Researcher: The target is a repressor from Sphingomonadales, and the binder is an 82-residue helical minibinder.

Target sequence: MERIREAIRRAMSRKDIKAKPLARAAGLGETAVRDILDPTSADIKFSTLNKLADALECSLEDLMGVDEVPLAGRIGAGGTIIFEDTRSDQTVMRPPNIGGKLEALEVSGDSMLPKFSDGDVIYIQRLHDGVLPAYIGEYCAVRLVTGETYLKLLAKGSRPGRFTLRSLNAADIEDVEVEWATPVVFILPRFARNRLSVI

Starting binder: GLSKEELDRAFALFIFFYFGSQEELDSFQEFVKDEPGGEEEMQKIINEFNKVRTKKELNEVSDKFYDFVQKFKKARERKKKQ

A model of the two together, with the target as the first chain:
């Protein structure tokens, strides 16, 4: 919330507008902006922030400081990842408090239940530095040396340099060589086309 | 009215606005599952969200979501104090 309060203050300075006139322009109580800017205040309602953005003549996404992440592809049957190189201009909203270079993938269909539901957005880091030990036991985007890419639970194989790719609802892919793996860092439930399947 | 893409972005804003981490979002999803009537309330909010056509309607459903999230945050605070 404090980043949002800073953004509001910055927009007020750019518009040369004080708290009381802003509250009036937003259709809020006379003290509303002063109270919102108090660092001890409760969460700001989304509807209130929307009214402030309108009065400040800026977008809500600008006030929230929203960044974009490329929507790089889809996850389909068997966890197969299909990267869509020709769709470079599609983006999704960056999740909060996650650093680094991210890519997003959209889940298609029910093949990933119960872990991922149709329409969910899965965020991965764009790191292609082999396989780190910390990734064992995590869901990862995994590229095989043979070129296939999967979203799977990464496990050790039968010997060093080999890995097993696990699924909840399909057979494991055992003892494969991996070019790189990168862990899932955030799951955005897109909304309830599958209703309560994730909840 | 609002397009499907505009609604999808608005929903992402709701999630990212109130939940600063995957852990907190997961905790909210568990609360929805465990709270008596919680799944029904969440489904009702989602159904209303999918019918939104105007900014006024978006604000109305966002206030319902806010109220439900405040129930969650209060319940989480009680568990931490115990």
């Amino acid at each position: 919330m404090e980043r949002i309060r800073e953004a509001i203050r910055r927009a007020m300075s750019r518009k040369d507008i004080k708290a009381k006139p802003l509250a009036r322009a937003a259709g809020l109580g006379e003290t509303a902006v002063r109270d919102i800017l108090d660092p001890t205040s409760a969460d700001i309602k989304f509807s209130t922030l929307n009214k402030l953005a309108d009065a400040l003549e800026c977008s809500l996404e600008d006030l929230m400081g929203v960044d974009e992440v490329p929507l790089a592809g889809r996850i389909g049957a068997g966890g197969t990842i299909i990267f869509e190189d020709t769709r470079s201009d599609q983006t999704v909203m960056r999740p909060p408090n996650i650093g680094g270079k991210l890519e997003a993938l959209e889940v298609s269909g029910d093949s990933m239940l119960p872990k991922f539901s149709d329409g969910d957005v899965i965020y991965i880091q764009r790191l292609h530095d082999g396989v780190l030990p910390a990734y064992i036991g995590e869901y990862c985007a995994v590229r095989l040396v043979t070129g296939e890419t999967y979203l799977k639970l990464l496990a050790k194989g039968s010997r060093p340099g080999r890995f097993t790719l696990r699924s909840l609802n399909a057979a494991d892919i055992e003892d494969v060589e991996v070019e790189w793996a990168t862990p899932v860092v955030f799951i955005l439930p897109r909304f309830a086309r599958n209703r309560l399947s994730v909840i | 009215g609002l397009s499907k893409e505009e609604l999808d972005r608005a929903f992402a804003l709701f999630i990212f606005f109130y939940f600063g981490s995957q852990e907190e979002l997961d905790s909210f999803q568990e609360f929805v599952k465990d709270e008596p009537g919680g799944e029904e309330e969440m489904q009702k909010i989602i159904n209303e969200f999918n019918k939104v056509r105007t900014k006024k309607e978006l604000n109305e459903v966002s206030d319902k979501f806010y109220d439900f999230v405040q129930k969650f945050k209060k319940a989480r605070e009680r568990k931490k104090k115990q």

What is the site like?

Modeller: It combines a helical patch around target F46 and M64 with strands carrying M93, F186 and L188, alongside acidic residues such as D54, E61 and E68. The binder's first helix spans both patches. Every structure and every effect on binding here comes from computation, not experiment. Each round is compared with the parent, the best design so far.

Researcher: Evaluate the effect of F16S/F17L/Q22P on affinity.

Modeller: Predicted affinity decreases. In the first helix, serine gives up binder F16's seat among target M93, P95, F186 and L188, while L17 no longer reaches target I4 or I44. In the second helix, proline loses Q22's hydrogen bond to the target's I187 backbone. The binder also shifts, and any of these changes could be responsible.

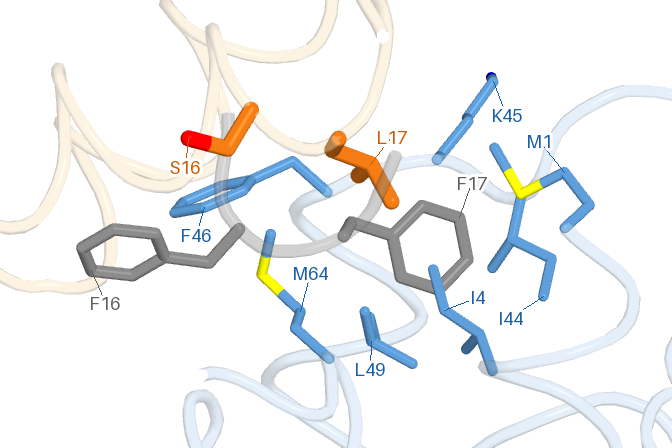
F17L and F16S near target M1, I4, I44 and M64, with old side chains gray, new ones orange and target residues blue. Only one of the repeated predictions is pictured each time, with dashes for its possible hydrogen bonds; the description keeps to bonds found in a majority of the models.

Researcher: Suppose R9S/F16S/S21V is introduced. What happens to binding?

Modeller: It is predicted to weaken greatly. The binder cannot be placed reliably, so its new contacts are unknown. Removing both R9's salt bridges to target E61 and E68 and the F16 ring plausibly costs too much. Binder S21, in a loop, only grazes the target in the parent.

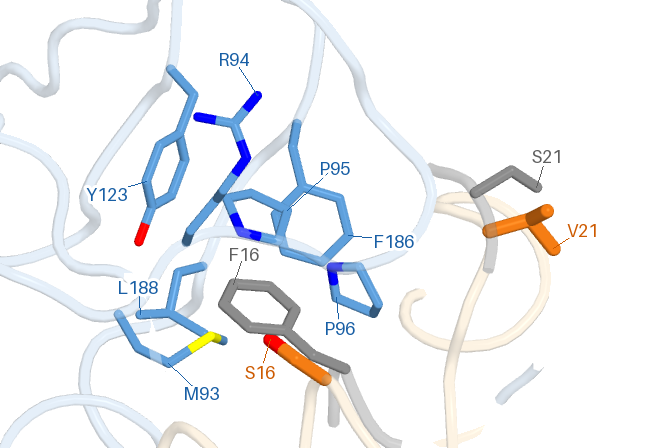
F16S and S21V with target M93, P95, F186 and L188.

Researcher: Would R9P/E39D bind better or worse than the parent?

Modeller: Worse, by prediction. Binder P9 loses the salt bridges and merely brushes target R195, and proline may also strain the first helix. Position 39, in the third helix, has no lasting target contact either way.

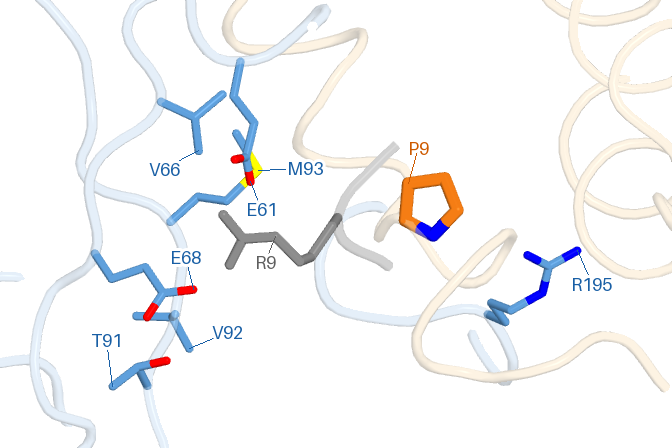
R9P with target E61, E68 and R195.

Researcher: What does R9K/Q43E/K56E do to affinity?

Modeller: There is no discernible effect on computed affinity. Binder K9 keeps the bridge to target E68 and hydrogen-bonds to T91, so lysine seems an adequate substitute. Neither new glutamate engages the target steadily. The parent stays.

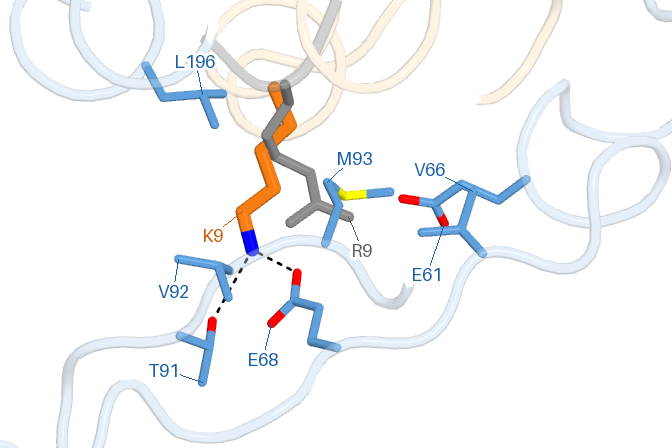
R9K with target E61, E68, T91 and M93.

Researcher: Suppose the binder takes F14G/I46R. What follows?

Modeller: Binding is expected to weaken. Glycine nearly abolishes binder F14's contact with target F46 and may loosen the helix. In the third helix, arginine lies against target F191, where isoleucine meets A192. Their effects cannot be separated.

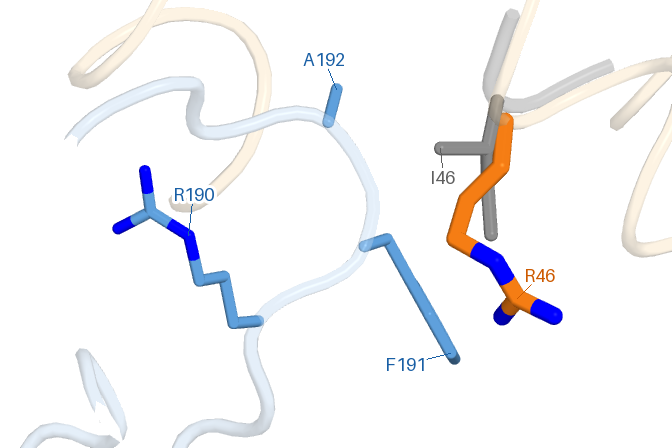
I46R with target R190, F191 and A192.

Researcher: Is F16L/Q22P better or worse than the parent?

Modeller: Far worse in the prediction. Binder L16 keeps much of the hydrophobic patch but loses target R94 and P96. Binder P22 still touches target F186, yet has no amide side chain to bond to the I187 backbone. The binder loop also loses its hydrogen bond to target N97.

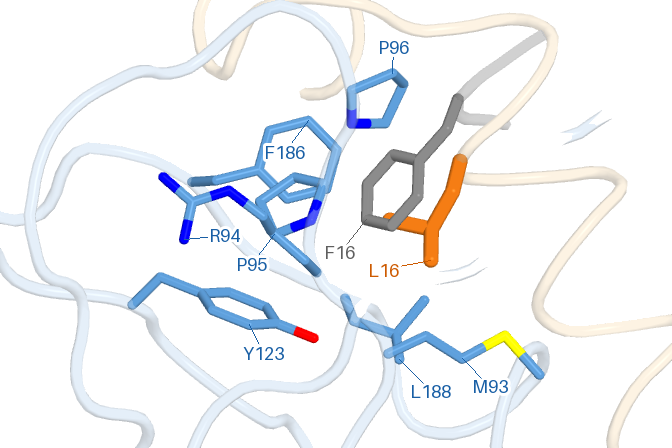
F16L with target M93, R94, P95, P96 and F186.

Researcher: Evaluate R9K/F11M.

Modeller: Modelled affinity is essentially unchanged, so the starting design remains the parent. Lysine again pairs with target E68. Binder M11, also in the first helix, keeps the contact with target F191 and adds A192, suggesting that a ring is dispensable there.

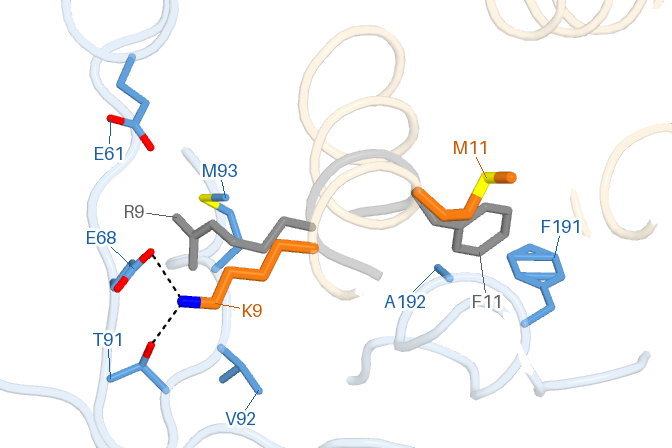
R9K and F11M with target E68, T91, F191 and A192.

Researcher: What would happen with G20P/Q43D?

Modeller: Binding is predicted to improve, and this becomes the parent. In the binder loop, glycine's backbone bond to target N97 gives way to light proline contacts with P96, N97 and F186. The third-helix aspartate only skims target N194, while binder L13 gains target L60. Proline may stiffen the loop, but the contacts explain little of the gain.

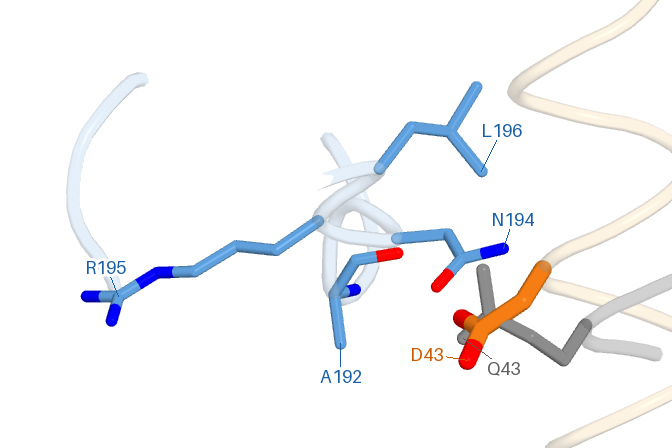
Q43D with target N194, R195 and L196.

Researcher: Would A12Q/Y66H bind better or worse?

Modeller: Neither; predicted binding is about the same, and the pair is not kept. In the first helix, Q12 adds a hydrogen bond to the target's M93 backbone. In the fourth, H66 keeps target K45 but loses tyrosine's contacts with target D43 and I44. Gain and loss may cancel.

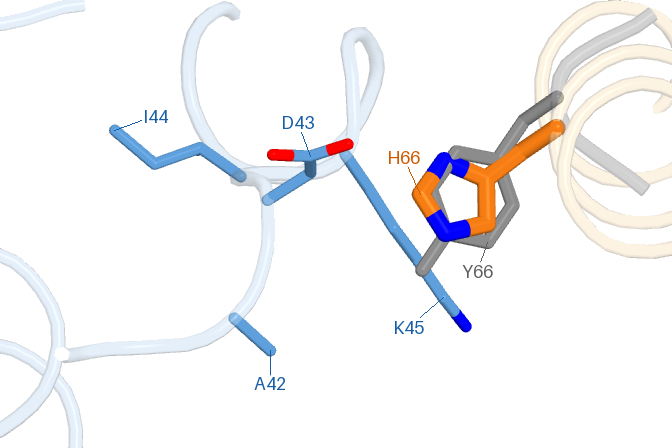
Y66H with target D43, I44 and K45.

Researcher: How does F14V/S21F affect affinity?

Modeller: Computed affinity increases, and both changes carry forward. Binder V14 still rests against target F46, which glycine scarcely does, and binder F17 now reaches target K45 and F46. The new loop phenylalanine lies against target N97. Either the added ring or a better fit around target F46 could account for it.

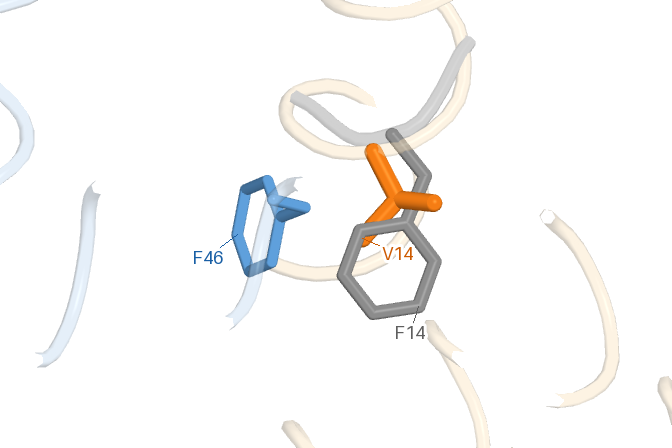
F14V with target F46.

Researcher: Suppose F16L/Y66H goes in. What then?

Modeller: Little change in binding is expected, and the parent stands. Binder L16 holds target M93, P95, F186 and L188, while H66 touches target D43 and K45. Leucine thus looks tolerable, which points to Q22P as the likelier problem in F16L/Q22P, although the parents differ.

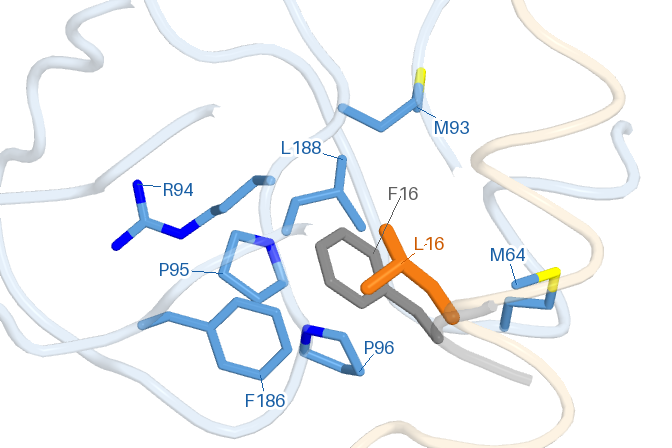
F16L with target M93, P95, F186 and L188.

Researcher: How does F11M/A12Q/F16L compare with the parent?

Modeller: It is predicted to bind better and becomes the new parent. Where alanine meets only target M93, Q12 bonds to that residue's backbone and also reaches V92, L188 and R193, while its own backbone bonds to target A192. Binder M11 trades target R190 and F191 for A192 through N194, and binder D8 switches its salt bridge from target R190 to R193. Binder L16 retains the core of its patch. Each change also appears in a neutral round, so the benefit may depend on their combination or on this parent.

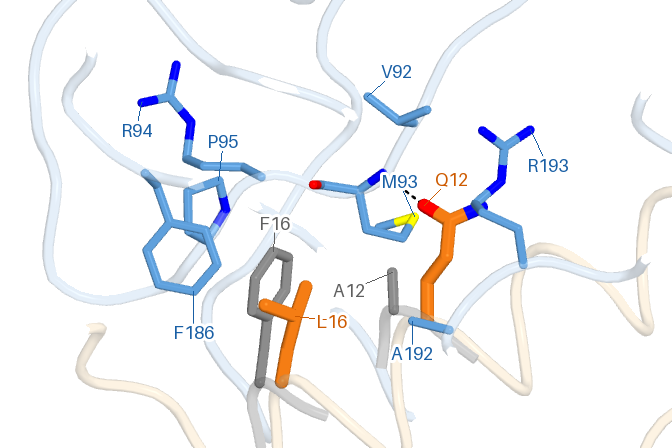
F16L and A12Q with target V92, M93, F186, A192 and R193.

Researcher: Evaluate the effect of F21L/K55E/D63T.

Modeller: Predicted affinity decreases sharply. In the fourth helix, K55E removes the salt bridge to target D54 and gives that position a like charge, while T63 loses aspartate's hydrogen bond to target S47. Binder L21 keeps only a faint contact with target N97. Any of these losses may contribute.

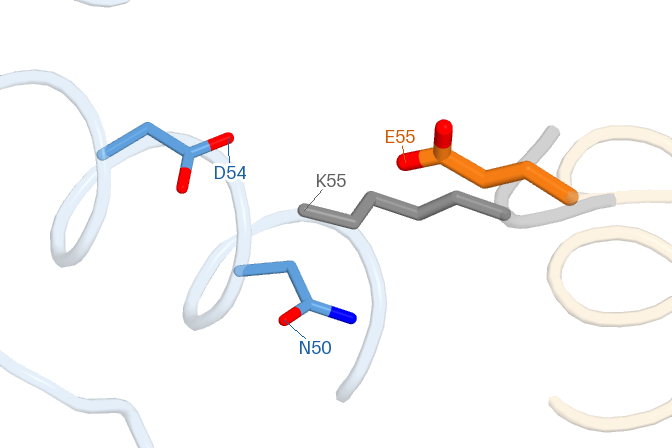
K55E with target N50 and D54.

Researcher: What if Q22M/K55L is introduced?

Modeller: Binding is expected to weaken greatly. Binder M22 still lies against target F186 and I187, but its side chain loses the backbone hydrogen bond. Binder L55 cannot form a salt bridge with target D54. Hydrophobic contact appears a poor replacement for at least one of these polar links.

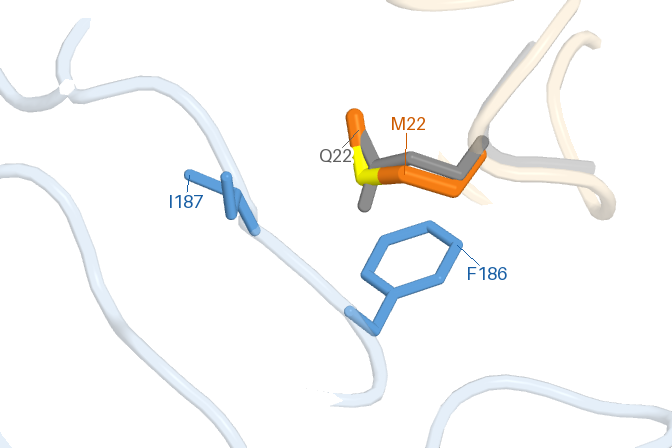
Q22M with target F186 and I187.

Researcher: Would Q29M/S62M bind better or worse?

Modeller: Far worse, as modelled. In the second helix, M29 keeps target F191 but loses P189. In the fourth, M62 meets target F46 as serine does, though its bulk may crowd the spot. Binder D8 also loses contacts with target R193 and N194. The contacts only partly explain so large a drop.

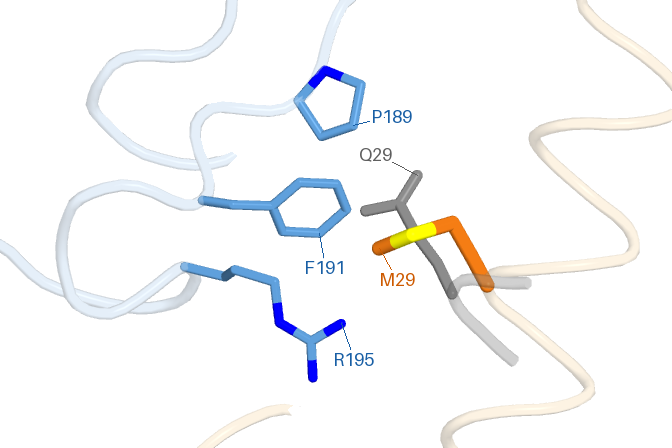
Q29M with target P189, F191 and R195.

Researcher: Which design is best overall?

Modeller: The one carrying F11M/A12Q/F14V/F16L/G20P/S21F/Q43D. It is predicted to bind far better than the start, with a confidently modelled interface.

Final binder: GLSKEELDRAMQLVILFYFPFQEELDSFQEFVKDEPGGEEEMDKIINEFNKVRTKKELNEVSDKFYDFVQKFKKARERKKKQ

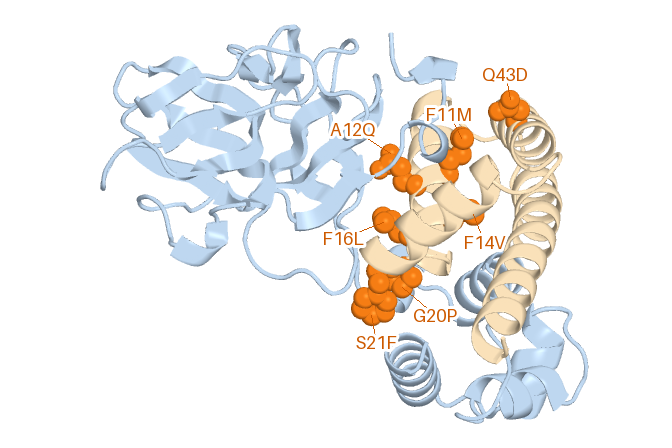
The whole final complex, with the target pale blue, the binder pale orange and side chains that differ from the start as orange spheres.

Researcher: What does this target want from a binder?

Modeller: The predictions favor a first helix with a hydrophobic face: L13, V14 and F17 around target F46, and leucine or phenylalanine at 16 against target M93, P95, F186 and L188. Nearby, they favor arginine or lysine at 9 for target E68, and D8, M11 and Q12 together along the target's A192 to N194 loop. Binder P20 and F21 suit the surface at target P96 and N97, though each arrives with another change.

They also favor keeping the binder's outlying polar links: Q22 to the target's I187 backbone, K55 to target D54, and D63 to target S47. Designs fare worse when they lose those links, or carry proline or serine at 9, glycine at 14, serine at 16, or methionines at 29 and 62. Since every round combines changes, these are patterns to avoid, with no single change shown to be the cause.